# Side-chain changes in a minibinder against EspG

The target is the ESX secretion-associated protein EspG from Lentzea.

Target sequence: MRAVLSPAAYRSAWEKLELGAMPIVLYVEEPGEPEELAEHMQGNELDPWLAAAFKLIATPPLSIDLRLGYGSTSVRALATSNVLAVLTRDAMTIREIDDPIDALVGLLPDAPGELRAQFGAAVVDAGGRRQRAADVVDWSSNDGVTQEALKARIGSMVDTIRSIVEK

Starting binder sequence: MDRRIILKNLTDEQKEELVDYLAERLRQEGYSVDRDDIRDFVDRVAFDAEYEGGEGEIDLDSLLRAYKKYRGLD

Modelled complex:
Amino acid sequence: MRAVLSPAAYRSAWEKLELGAMPIVLYVEEPGEPEELAEHMQGNELDPWLAAAFKLIATPPLSIDLRLGYGSTSVRALATSNVLAVLTRDAMTIREIDDPIDALVGLLPDAPGELRAQFGAAVVDAGGRRQRAADVVDWSSNDGVTQEALKARIGSMVDTIRSIVEK
Amino acid sequence: MDRRIILKNLTDEQKEELVDYLAERLRQEGYSVDRDDIRDFVDRVAFDAEYEGGEGEIDLDSLLRAYKKYRGLD
């Protein structure tokens, strides 16, 4: 399952579902016109799969967020255990995934030159509190830093935050 | 004159000072305060300042208004 919306249509869908504040990584300031949602509607309601995906993104038990900056490109993403949302200037893309870390790492460009990545992981503990950790990495084309390096950093962060929650 | 800050190259201590400032301003205006949410917002705007160019200069009233808009408080 996969959907592509304009950023404005995504904001409008979020408002229609009354989900409250957007995740900061996926924040879009302005909603769009009602007709931008037409292709995502079933009758008077949003497509059920899409509605369920947004509800999960609003209150995920586990989330990993990622911001990438390179050249003139800015990519914002949030992954749950089974859904990836990717926000660019032109689109919000939402799709089913098997592994959140692999899905996020797959967003890295092949030859980035200078790249800045900010990422975080969050889990909800037994008391219902959100526990989050974050980090920032600057890379250059000469470092040889790759998808494996980011995967290792994100994996370590998730392990750490899960350990904190289990105490 | 509104107080101005530079968002580039903020240390963790400086980010916490911004969190403290925003939390106190929100409390004074009668809003509920979620410090973890404010911290995430400060991290986002600091990242944007580092990546998206410019000096990253903003006045503190503008920063507060941006947070309120993000949260739908205005």

All structures and effects on binding described here are computed predictions, not laboratory measurements.

## 1. Y70W

The Y70W variant's engagement with the target likely intensifies. The starting binder cannot be placed reliably on EspG, so there are no old contacts to compare. In the variant, W70 in helix 3 lies against target I24 and Y27 and hydrogen bonds to the backbone of target M22. An indole offers both a broad nonpolar face and an NH donor, which plausibly suits this target loop. The variant becomes the parent, meaning the best design so far, on which further changes are made.

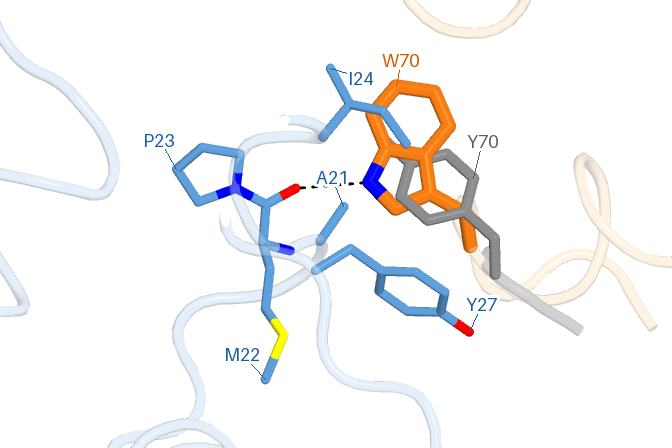
Y70W beside target M22, I24 and Y27, with the old side chain in gray, the new one in orange and target residues in blue. In every panel, a dashed line is a polar contact in that particular model; the discussion ignores those that don't recur across predictions.

## 2. D48L

According to the structural model, D48L decreases binding to the target. In the parent, D48 in helix 2 forms a salt bridge with target R76, while the leucine variant has no dependable placement. The lost charge pair is one possible cause, but so is putting a greasy side chain at a polar site, and this variant cannot separate the two. The parent stays.

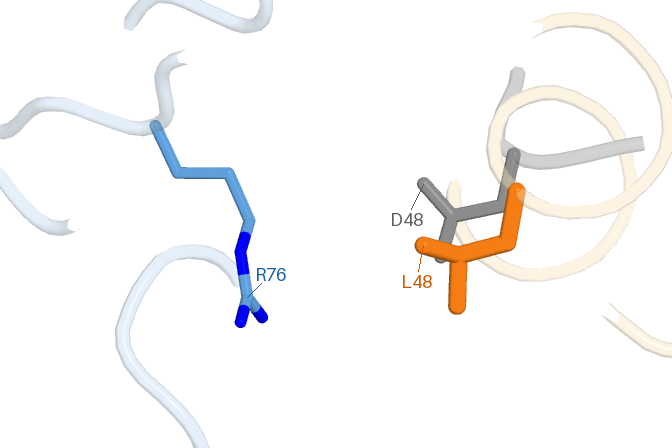
The binder's D48L change with target R76.

## 3. E50H and Y51W

Of the two, the parent and the E50H/Y51W variant, neither is predicted to be the better binder. Both positions are in helix 2. Binder E50 only grazes target R116, whereas H50 rests against it. W51 keeps the tyrosine's contacts with target G69, Y70 and R116 and also reaches G71. The extra contact brings no evident net benefit, and neither change is kept.

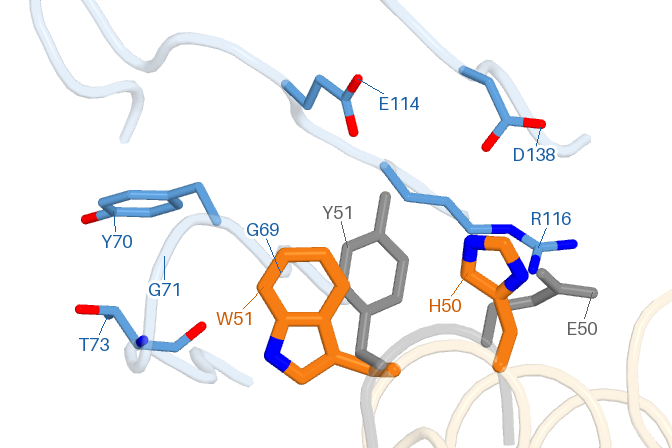
Y51W and E50H near target G69, Y70, G71 and R116.

## 4. D40W

When it comes to D40W, predicted binding gets worse. The parent's D40, in helix 2, sits against target R132 and forms a salt bridge with it. With tryptophan there, the binder's position becomes uncertain. The change adds bulk and removes the charge that complements the arginine, and either could matter. D40 stays.

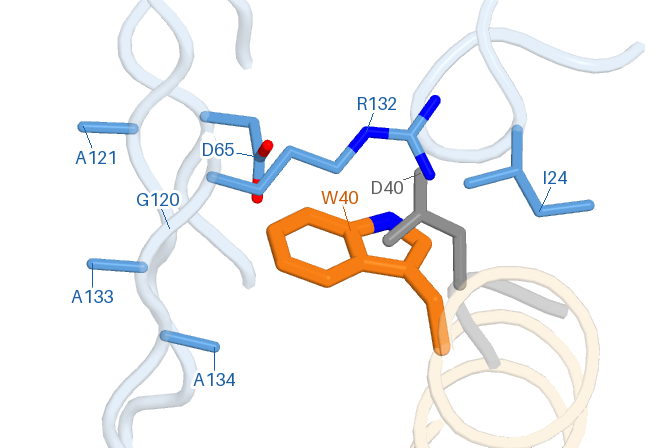
D40W with target residues including I24, R132 and A134.

## 5. F41H and D48E

The complex formed with the binder bearing F41H and D48E is likely no tighter or looser than with the parent. Binder position 41, in helix 2, just brushes target I24 with either ring, and E48 preserves the salt bridge to target R76.

Nearby, binder D40 gains contact with target I24, and binder E52 hydrogen bonds to target S74. Binder R44 picks up target Y27 and escapes the like charge of R76, but loses its hydrogen bond to the I24 backbone. Binder F47 loses target R116. These shifts seem to cancel, and the parent is unchanged.

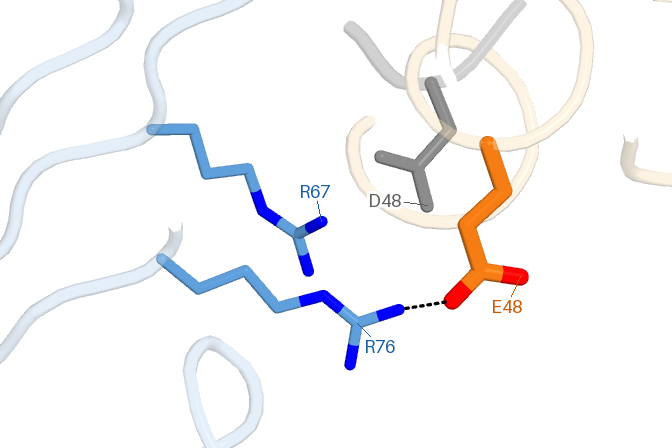
D48E alongside target R67 and R76.

## 6. F47I

The F47I variant's engagement with the target likely fades sharply. In the parent, F47 projects from helix 2 onto target R67, R116, A117 and Q118. With isoleucine, no convincing bound arrangement emerges. A flat ring can spread across strands and the aliphatic stems of arginines, which a shorter, branched side chain probably cannot match. F47 is retained.

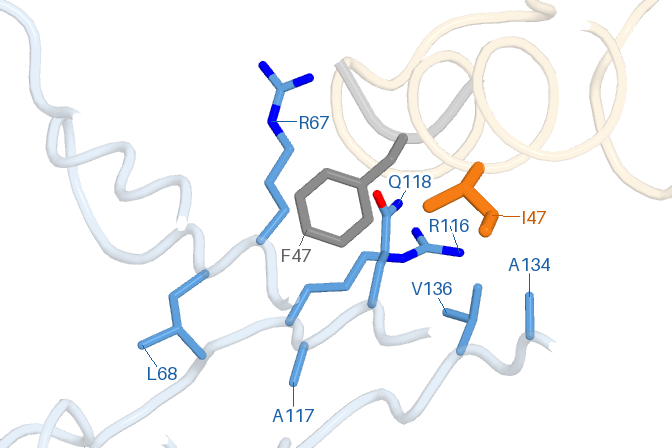
F47I among target R67, R116, A117 and Q118.

## 7. D43E and F47I

According to the structural model, D43E with F47I greatly decreases binding. Binder D43, a helical turn from F47, makes only glancing contact with target Q118 in the parent, and the variant cannot be placed with confidence. F47I alone is already very damaging, so all we learn about D43E is that it does not rescue it. Both are discarded.

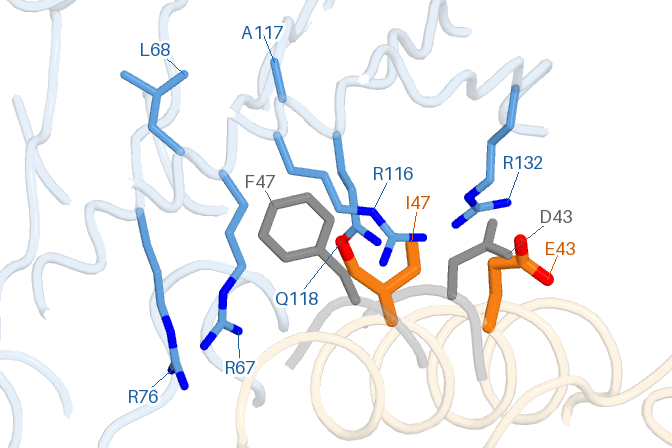
F47I and D43E with target R67, R116 and Q118.

## 8. D40N

Of the parent and the D40N variant, the better predicted binder is the parent. Asparagine is almost the same size as aspartate but cannot form the salt bridge to target R132, and the binding mode again becomes ill defined. Since a bulky replacement and a size-matched one both do worse, the negative charge is probably what matters here. The change is dropped.

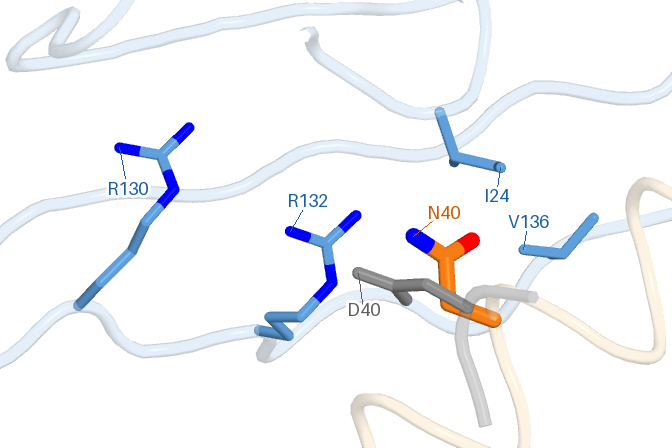
D40N near target I24, R130, R132 and V136.

## 9. D40H and F47Y

With D40H and F47Y, modelled binding gets much worse. The variant has no reliable placement. It gives up the acid that pairs with target R132 and adds a hydroxyl to the ring lying on target R67, R116, A117 and Q118. That hydroxyl may be hard to accommodate, but replacing D40 is costly in other variants, so tyrosine's share is unknown. The parent stands.

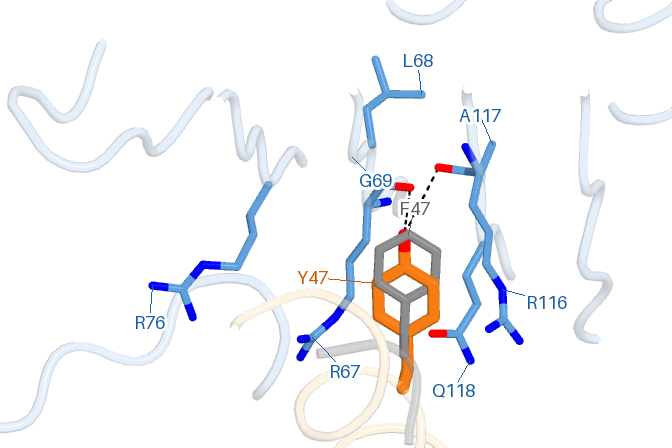
F47Y with target R67, L68, G69, R116 and Q118.

## 10. F47V

The complex formed with the F47V binder is likely far looser than with the parent. Valine has even less reach than isoleucine toward the patch around target R67 and Q118, and it too leaves the binder without a well-defined position. Being hydrophobic is evidently not enough at this site, and F47 stays.

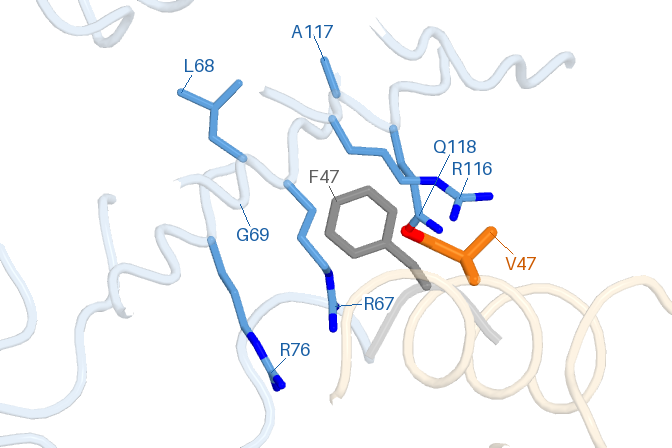
F47V and the surrounding target residues, including R67, R116, A117 and Q118.

## 11. D48R

The D48R variant's engagement with the target likely remains steady. The salt bridge to target R76 disappears, and R48 finds no lasting partner. Binder D40 gains contact with target I24 and a salt bridge to R67, while binder E52 settles against target S74. On the other side, binder R44, F47 and K69 lose interactions with the target's I24 backbone, R116 and E29, respectively.

If even charge reversal is tolerated, the missing salt bridge is a poor explanation for D48L, and leucine's nonpolar character looks the likelier problem. D48R is not carried forward.

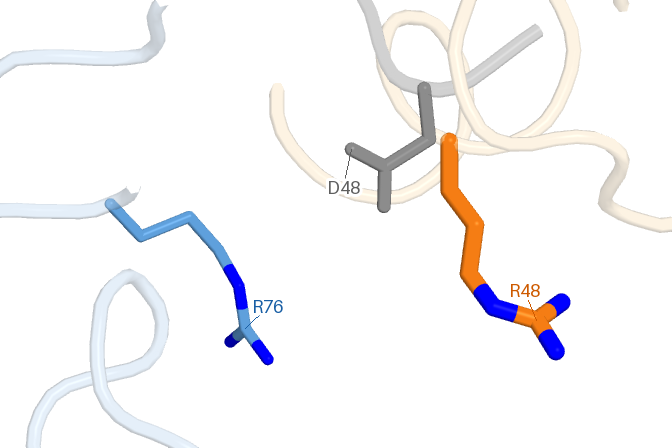
D48R shown with target R76.

## 12. D43Y and R44H

According to the structural model, D43Y with R44H increases binding to the target. Binder Y43 lies against target Q118, which the aspartate hardly reaches. Next door in helix 2, the parent's R44 contacts target I24 and R67 and hydrogen bonds to the I24 backbone, but its positive charge sits close to target R76. H44 gives up that backbone bond, stays against I24, and hydrogen bonds with R67, including through backbone. Binder D48 also gains a salt bridge to target R67.

Better packing and less repulsion are both reasonable explanations, and neither change is tested alone. The pair becomes part of the new parent.

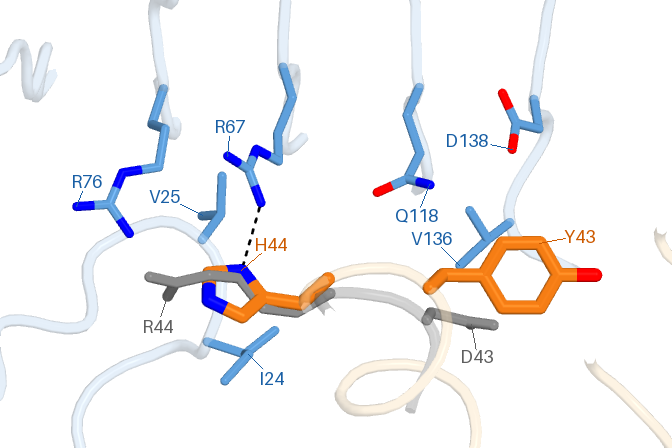
R44H and D43Y with target I24, R67, R76 and Q118.

## 13. Y43Q and F47S

Between the parent and the Y43Q/F47S variant, the parent is expected to bind better. Binder Q43 only skims target Q118 and V136. S47 hydrogen bonds to target Q118, in place of the phenylalanine's packing across R67, L68, G69, R116 and Q118. Binder Y51 gains contact with target R67, while binder H44 loses its backbone hydrogen bond with that residue. The new polar contact apparently cannot repay the removal of both rings. Neither change is kept.

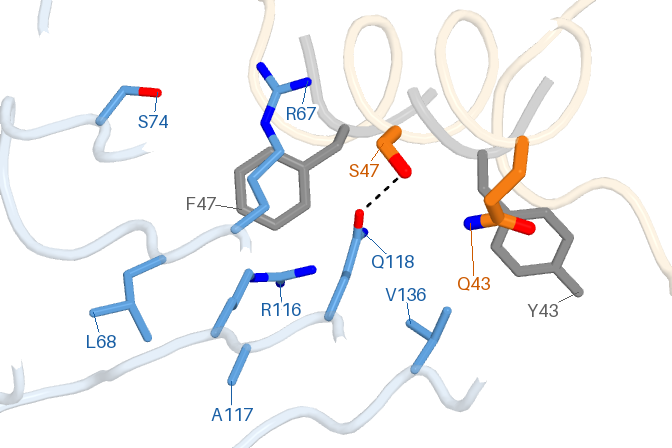
F47S and Y43Q near target R67, L68, Q118 and V136.

## 14. D48S

Now, when it comes to D48S, predicted binding gets much better. The parent's D48 forms a salt bridge with target R67, whereas S48 makes no persistent contact with the target. The gains appear around it: binder H44 packs against target R67, binder F47 reaches target S74, and binder E52 forms a salt bridge with target R76. H44 loses its backbone hydrogen bond with R67, and F47 loses target R116.

A small polar residue may let its neighbours settle more favourably, although the contacts do not fully explain so large a gain. This variant becomes the parent.

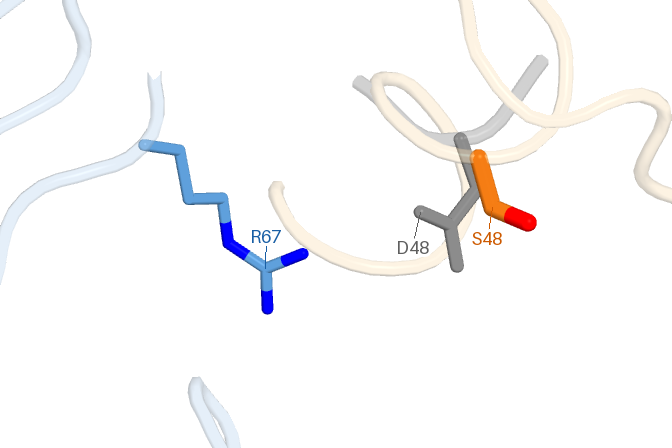
D48S shown with target R67.

## 15. D40N and E50Y

The complex formed with the binder bearing D40N and E50Y is likely much looser than with the parent. Here the parent's D40 and E50 form salt bridges with target R132 and R116, respectively. N40 merely brushes target I24, R132 and V136, and Y50 scarcely meets R116. Binder D36 also loses its contact with target R132.

The result fits a need for acids opposite these arginines, but D40N is harmful alone in an earlier parent, so the cost of E50Y is uncertain. Both changes are dropped.

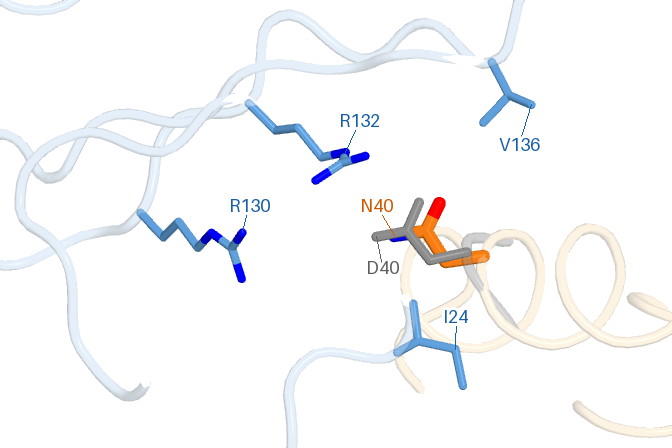
D40N with target I24, R130, R132 and V136.

## 16. F47L

The F47L variant's engagement with the target likely fades a great deal. The parent's F47 covers target R67, L68, G69, S74 and Q118. L47 instead contacts Q118 and V136, and the binder shifts on the target. Binder S48 gains a hydrogen bond to target R67, and binder K15 moves away from the like charge of target R116, but binder D36 and Y43 lose their hold on target R132 and V136, respectively.

Leucine is comfortable in helices, so poor helix propensity in isoleucine and valine cannot be the whole story. The ring's size and flatness probably matter, and F47 is retained.

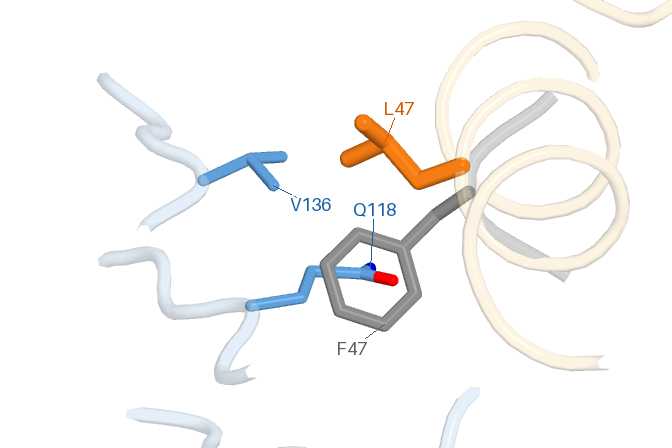
F47L with target Q118 and V136, the old binder superimposed on the new pose.

## 17. V19T and G72K

According to the structural model, V19T with G72K increases binding to the target. Binder position 19, in helix 1, has no stable target contact as either residue. In the binder's C-terminal loop, G72 has none either, but K72 lies against target G20 and A21, on the loop that binder W70 already engages. Binder D12 gains a salt bridge to target R116 while approaching the like charge of D138, and binder F47 loses target Q118.

The long lysine side chain offers the more visible explanation, but an indirect effect of T19 cannot be excluded. Both changes are kept.

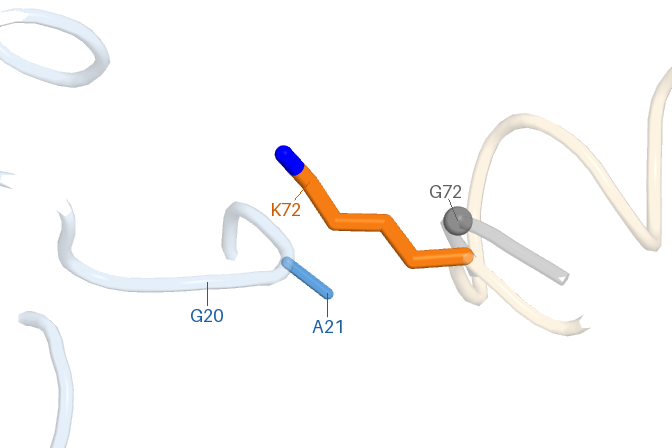
G72K beside target G20 and A21.

## The final design and what EspG wants from a binder

The best design overall carries V19T, D43Y, R44H, D48S, Y70W and G72K. It is predicted to bind far better than the start, with a confidently modelled interface.

Final binder sequence: MDRRIILKNLTDEQKEELTDYLAERLRQEGYSVDRDDIRDFVYHVAFSAEYEGGEGEIDLDSLLRAYKKWRKLD

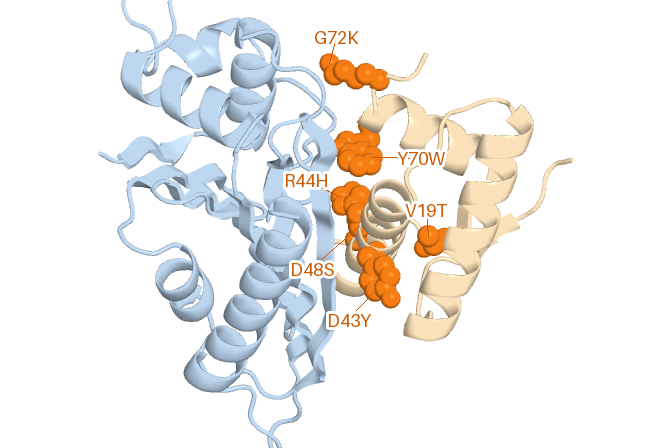
The whole final complex, with the target in pale blue, the binder in pale orange and side chains that differ from the start as orange spheres.

The predictions favor a binder whose helix 2 lays aromatic rings across the target's arginine-rich strands. The clearest preference is for phenylalanine at binder position 47, against target R67, L68, G69 and S74. Beside it, binder Y51 covers target G69 and R116, and tryptophan there, tried with E50H, offers no advantage. Binder Y43 and H44 are favored as a pair, with Y43 ending up on target V136 and H44 contacting target I24 and hydrogen bonding to R67.

Around this core, the predictions favor selectively placed acids, above all binder D40 opposite target R132, with binder E52 also pairing with target R76. Binder position 48 does best as a small, polar serine, even at the price of a salt bridge. On the target loop from G20 to E29, binder position 70 does better with tryptophan than tyrosine, flanked by binder K69 pairing with target E29 and binder K72 resting on target G20 and A21.

The changes to avoid, by these predictions, are an aliphatic side chain at binder position 47, loss of the acid at 40, and leucine at 48.